Interviewer: The target is a DUF3788 family protein from Bacteroidota, and the binder is a nanobody, numbered sequentially rather than by an antibody scheme.

Target sequence: MEPIVLTDPNVQPTEELIFSIIGENSVYWEQLIEYVYENHFDITEEWRFYNDGKSWLYRALRKKKTLYWAGIIKDTFRISFWFGDKAEPVIEASILPENMKEQFRNAKRYAHSRAVSIEVRSPEDFENVVKLLELKVKLK

Starting nanobody: QLQLVESGGGLVQAGGSMRLSCAASGTTDLRLVGWHRQAPGKQRELVAKIFSGSISYDDSVKGRFTISRDNTKNTVYLQMNSLKVEDTAVYYCAALPSGPRTQPYWGQGTQVTVSS

This is the structural model for those sequences.
Amino acid sequence: MEPIVLTDPNVQPTEELIFSIIGENSVYWEQLIEYVYENHFDITEEWRFYNDGKSWLYRALRKKKTLYWAGIIKDTFRISFWFGDKAEPVIEASILPENMKEQFRNAKRYAHSRAVSIEVRSPEDFENVVKLLELKVKLK
Amino acid sequence: QLQLVESGGGLVQAGGSMRLSCAASGTTDLRLVGWHRQAPGKQRELVAKIFSGSISYDDSVKGRFTISRDNTKNTVYLQMNSLKVEDTAVYYCAALPSGPRTQPYWGQGTQVTVSS
């Protein structure tokens, strides 16, 4: 996996900074902000520095629950959705591509949760982010 | 703290025009500004927005409505032309401020009523 590049806790991420790193893939970052604004008015988003990974992550929350994290990597960003084991039947029955269902099946568990992650480089990648977000919103 | 106040609504005859204003206070650094509307018995829907310099419209209002902003007055406008009875709704201004935390702020709404 490409490493997250925003590692200085004293440098607050800005859209100017992240767009200089992710380049043309910033269109998908903007599309995600637009999608959340249009479809999920109660979601808030924030940058947060995490000591365990020593990196900044952008996270989306509904109330106190995190829906996803986004990390800036070379030339793009990676979005991660964490699911508990009770989500497995819903994931398997979902419209997610088979490779993403396989990613969940084989993912390492941390504290009873497993991640599905996407490096967003194409319209298809963005569509899969939306599918994951909608699944996560439903599963509470 | 960001506050949004809409004005300019009222009663208008079908085919007429109306301009809504949304005065923003508290910050001038807004990454997104938009207009939404809610007709009786319906969910609130996006009408028009300005995001990162790009303007977009719901298909039902394209060619009839124009969103604009005046940063010197910290005000967002919605020019509504060729109004139809179906445009009757409460219109809400919304904005996303720039910064380390993103959440939408909403005005209180202004009623637009289009009579046939």

Where on the target does it sit?

Designer: It covers a helical face where the target's Glu30, Glu34 and Glu38 surround Ile33 and Tyr37. The site extends to Glu15, to Phe41 in a loop, and to a strand running from Thr44 to Trp47. Every structure and outcome here is a computed prediction, untested by experiment. Each mutant is compared with the template, meaning the best design so far.

Interviewer: What does A94L do in CDR3?

Designer: Predicted affinity falls. The binder's Ala94 rests against the target's Tyr37, and with leucine there is no reliable model of the complex. The space beside that ring may be too tight for much more than a methyl group.

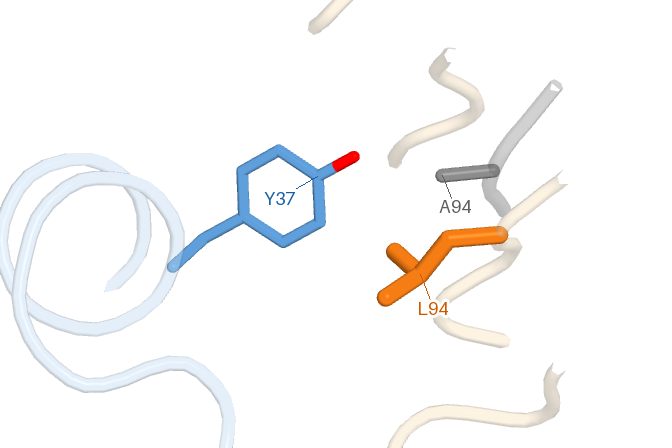
A94L is shown near the target's Tyr37, with the old side chain gray, the new one orange and target residues blue. Throughout, dashed lines are the polar contacts of just the one model drawn; some don't hold up in repeat predictions, and the text doesn't count them.

Interviewer: And S52N, in CDR2?

Designer: Predicted affinity is essentially unchanged. Serine and asparagine are both small and polar, and each hydrogen bonds to the target's Glu30. The template keeps serine.

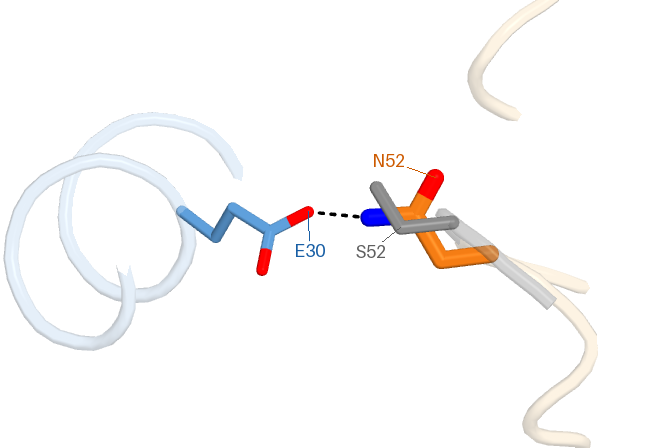
S52N is shown with the target's Glu30.

Interviewer: How does K49S+F51L fare in the same loop?

Designer: It is a predicted loss. The binder's Lys49 forms salt bridges with the target's Glu34 and Glu38, while Phe51 lies across the target's Glu30, Ile33 and Glu34. The mutant cannot be placed with confidence. Losing the charge, the broad ring or both could be responsible.

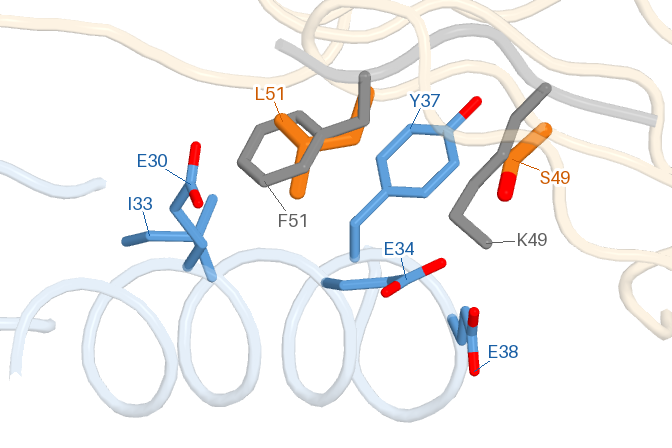
K49S+F51L is shown with the target's Glu30, Ile33, Glu34, Tyr37 and Glu38.

Interviewer: What about G34I, in CDR1?

Designer: It is predicted to destabilize the complex. The binder's Gly34 only grazes the target's Tyr37, and isoleucine leaves the binding mode uncertain. Having no side chain here may be what leaves room for the tyrosine.

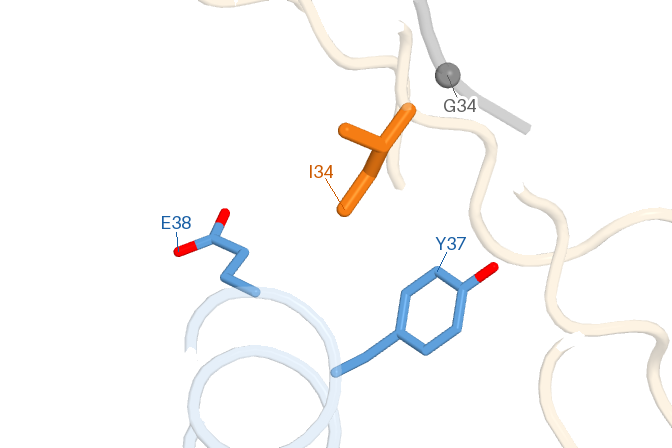
G34I is shown with the target's Tyr37 and Glu38.

Interviewer: What happens with R31A+P100Q, spanning CDR1 and CDR3?

Designer: Predicted affinity falls, and no dependable pose emerges. Alanine cannot replace the salt bridge from the binder's Arg31 to the target's Glu15. Glutamine may also loosen CDR3 where Pro100 makes a backbone hydrogen bond to the target's Trp47. The two effects cannot be separated.

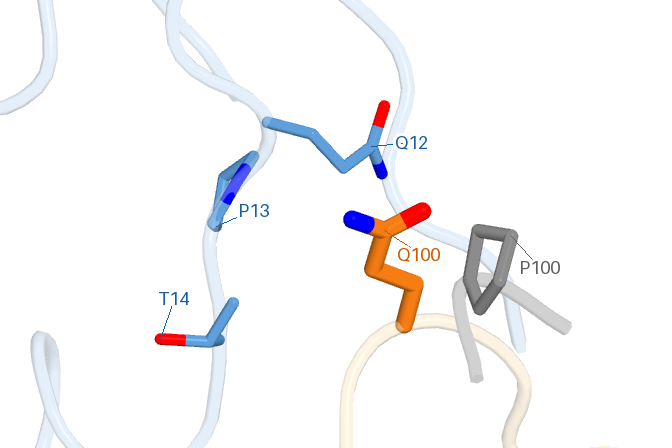
P100Q is shown with the target's Gln12, Pro13 and Thr14.

Interviewer: And A94I?

Designer: That is a predicted loss. Isoleucine replaces alanine's compact contact with the target's Tyr37, and the nanobody's placement becomes uncertain. Leucine behaves alike, which suggests a size limit wherever the side chain branches.

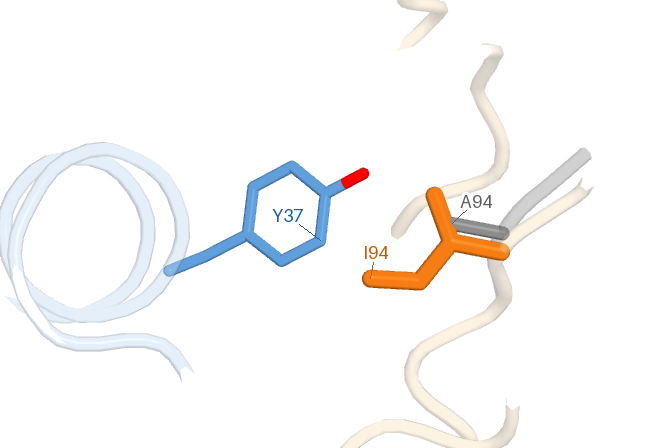
A94I is shown with the target's Tyr37.

Interviewer: What does P104I do, later in CDR3?

Designer: Predicted affinity rises, and this mutant becomes the template. Proline touches the target's Tyr37, whereas isoleucine reaches both Tyr37 and Phe41, probably covering that aromatic patch better. Nearby, the binder's Arg101 gains packing against the target's Thr44 and Glu46, although the binder's Leu96 and Gln103 lose contacts.

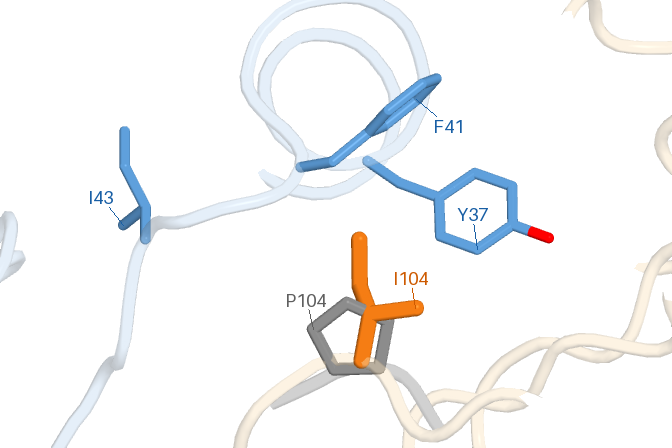
P104I is shown with the target's Tyr37, Phe41 and Ile43.

Interviewer: And I104L at that position?

Designer: Predicted affinity falls. Leucine still meets the target's Tyr37 and Phe41, while the binder's Gln103 replaces Arg101 against the target's Thr44. These contacts do not clearly explain the loss, though isoleucine's shape may fit better.

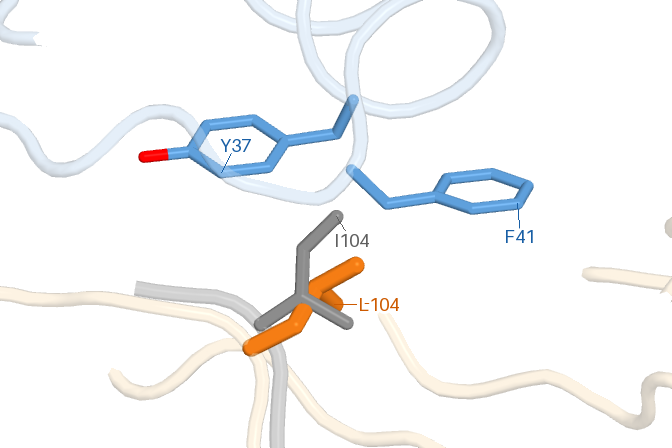
I104L is shown with the target's Tyr37 and Phe41.

Interviewer: How about L32F+L96I, in CDR1 and CDR3?

Designer: It brings a large predicted loss. In the template, Leu32 leans on the target's Tyr37 and Leu96 just brushes the target's Ile33. The mutant has no trustworthy pose. A bulky ring or altered branching could crowd the helix, but neither substitution is isolated.

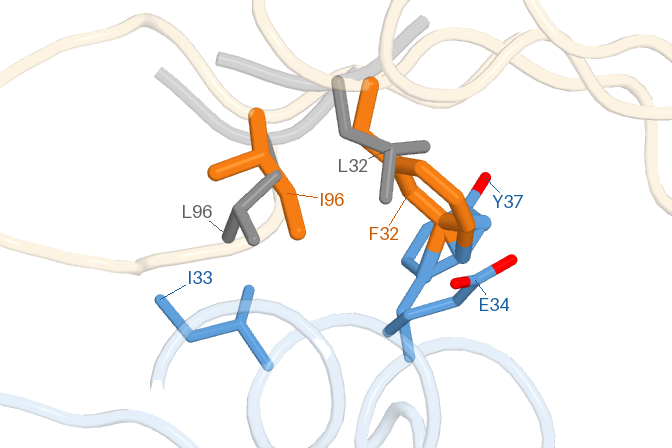
L32F+L96I is shown with the target's Ile33, Glu34 and Tyr37.

Interviewer: What comes of T102H in CDR3?

Designer: It is predicted to destabilize the complex. Histidine keeps threonine's backbone hydrogen bond to the target's Glu45, adds packing on Glu45 and Tyr58, and hydrogen bonds to that tyrosine. However, the binder's Arg101 loses its packing along the strand. The new contacts may not repay the cost of accommodating the ring.

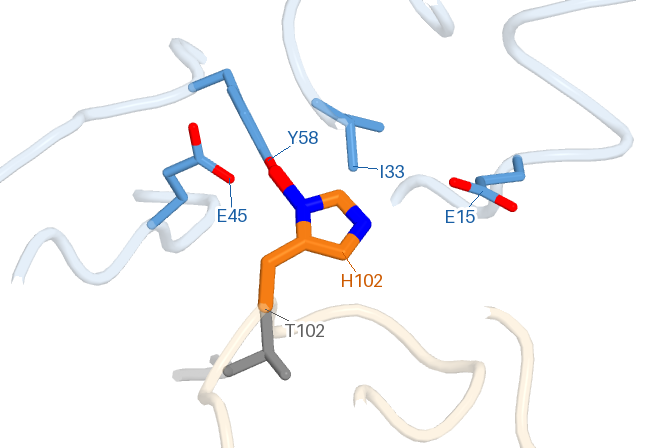
T102H is shown with the target's Glu15, Ile33, Glu45 and Tyr58.

Interviewer: And G34T+P100R?

Designer: Predicted affinity falls. Arginine retains proline's contacts with the target's Gln12 and Trp47 and adds Trp56, while threonine finds no stable partner. The nanobody shifts and, despite gaining other contacts, its Leu32 and His36 let go of the target's Tyr37. Crowding at position 34 would fit G34I too, but either substitution could contribute.

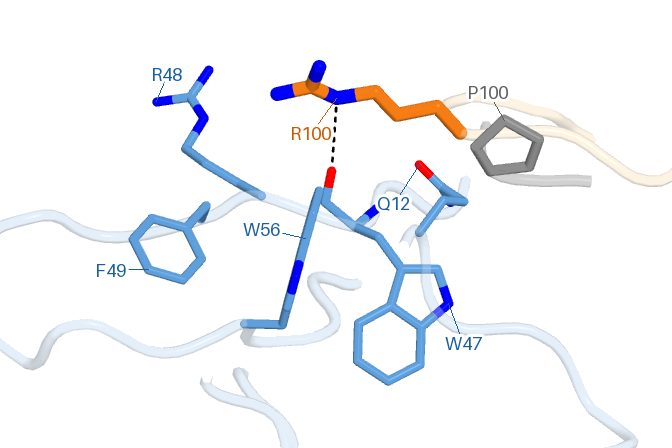
P100R is shown with the target's Gln12, Trp47, Arg48, Phe49 and Trp56.

Interviewer: What about T102S?

Designer: Predicted affinity holds level, so threonine stays. Serine makes the same backbone hydrogen bond to the target's Glu45, with a little repacking next door. Threonine's methyl group seems to add little.

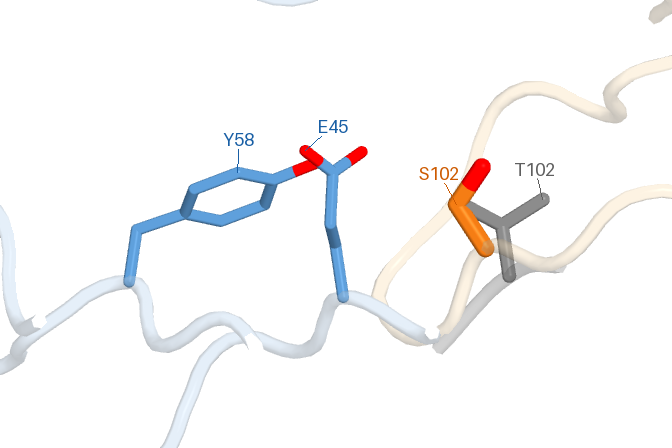
T102S is shown with the target's Glu45 and Tyr58.

Interviewer: How does S54R fare in CDR2?

Designer: It is a predicted gain, and it joins P104I in the template. The binder's Ser54 has no lasting contact, but arginine forms a salt bridge with the target's Glu30. A long, positive side chain plausibly suits this acidic stretch of helix.

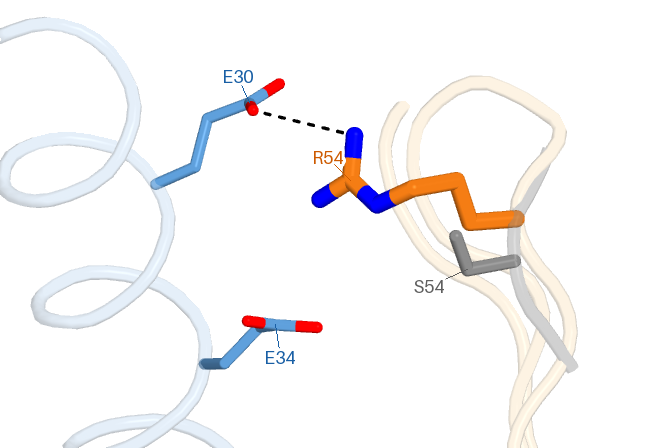
S54R is shown with the target's Glu30 and Glu34.

Interviewer: What happens with R54W+R101I?

Designer: Predicted affinity falls sharply, and the complex cannot be modelled reliably. The template's Arg54 and Arg101 pair with the target's Glu30 and Glu46, respectively. Hydrophobic replacements cannot form those salt bridges, which probably matters, though each substitution's share is unknown.

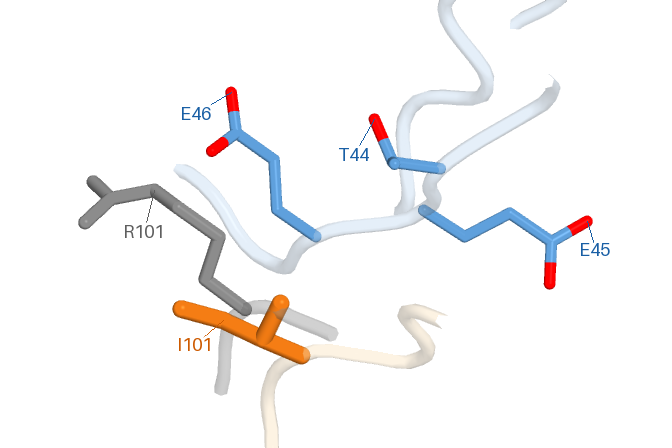
R101I is shown with the target's Thr44, Glu45 and Glu46.

Interviewer: And R54H alone?

Designer: That is a predicted loss. The salt bridge to the target's Glu30 disappears, and no consistent contact replaces it. Histidine is shorter and mostly neutral, so, like serine, it presumably lacks the reach and charge.

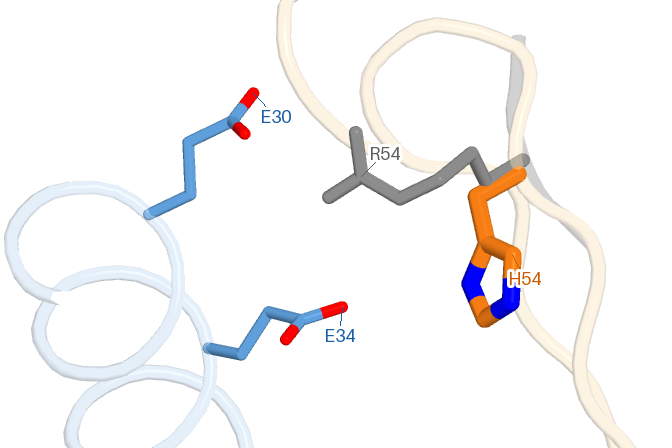
R54H is shown with the target's Glu30 and Glu34.

Interviewer: What does L32I+S52N do?

Designer: The pair is predicted to stabilize the complex, and both enter the template. Isoleucine keeps leucine's contact with the target's Tyr37, and asparagine keeps serine's hydrogen bond to the target's Glu30. The binder's Ala94 gains a backbone hydrogen bond to that tyrosine, and its Leu96 settles against the ring again. S52N alone is neutral in the starting design, which hints at Ile32 improving the fit, but the background differs.

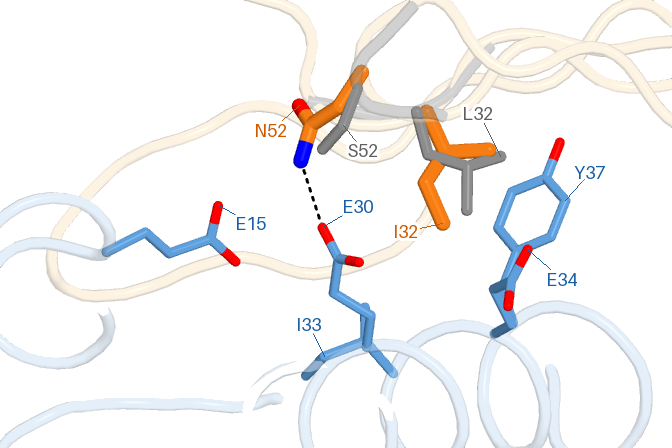
L32I+S52N is shown with the target's Glu15, Glu30, Ile33, Glu34 and Tyr37.

Interviewer: How about R101K in CDR3?

Designer: There is no appreciable predicted change, so arginine remains. Lysine likewise lies against the target's Thr44 and Glu46, but without the salt bridge to Glu46. That bridge seems dispensable when a long, positive side chain stays in place.

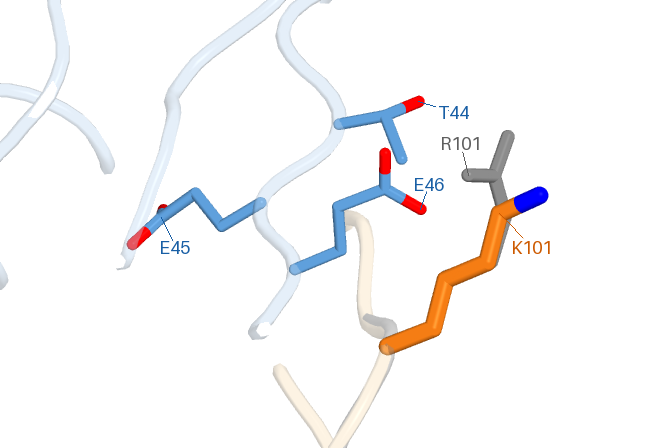
R101K is shown with the target's Thr44, Glu45 and Glu46.

Interviewer: And P100L?

Designer: Predicted affinity stays about the same, and proline is kept. Leucine preserves the contact with the target's Gln12 and the backbone bond to Trp47, adding packing on the target's Pro13, Trp47 and Trp56. Other contacts come and go, and losses such as the hydrogen bond from the binder's Ala94 may offset the gains.

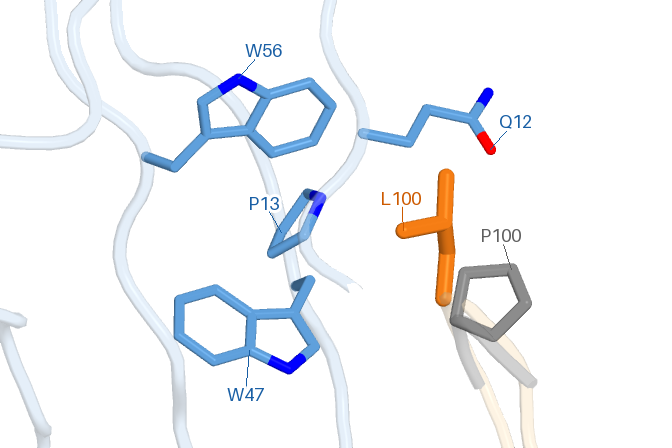
P100L is shown with the target's Gln12, Pro13, Trp47 and Trp56.

Interviewer: Which design ranks highest overall?

Designer: L32I+S52N+S54R+P104I, with a large predicted gain over the start and a confidently modelled interface.

Its sequence: QLQLVESGGGLVQAGGSMRLSCAASGTTDLRIVGWHRQAPGKQRELVAKIFNGRISYDDSVKGRFTISRDNTKNTVYLQMNSLKVEDTAVYYCAALPSGPRTQIYWGQGTQVTVSS

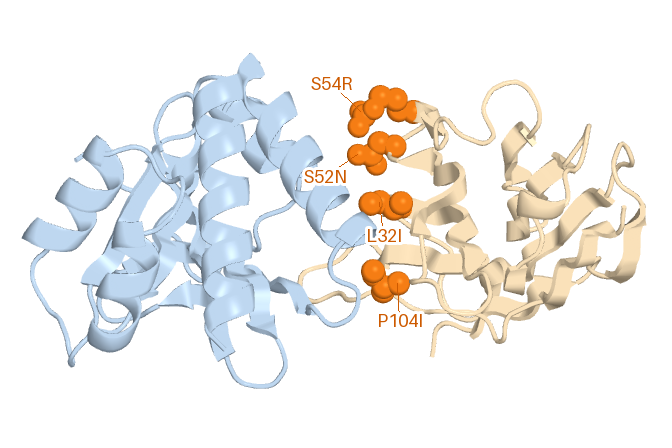
The whole final complex is shown with the target pale blue, the binder pale orange and the side chains of L32I+S52N+S54R+P104I as orange spheres.

Interviewer: What does this target want from a binder?

Designer: The predictions favor a close fit around the target's Tyr37 and Phe41. The binder supplies aliphatic side chains at Ile32, Leu96 and Ile104, supported by the framework rings of His36 and Trp106, while Gly34 and Ala94 stay small.

Against the acidic helices, they favor long, positive side chains at the binder's Arg31, Lys49 and Arg54, alongside Phe51 and a small hydrogen bond donor at 52. In the final model Arg54 pairs with the target's Glu34 rather than Glu30, so its partner can vary. Along the target's strand, binder positions 100 and 102 bond through their backbones, accepting proline or leucine and threonine or serine, respectively, with arginine or lysine between them.

The predictions disfavor bulk at binder positions 34 and 94, histidine at 54 or 102, and leucine or proline at 104. They also argue against removing the positive charges or putting a ring at 32, though much of that evidence comes from paired substitutions.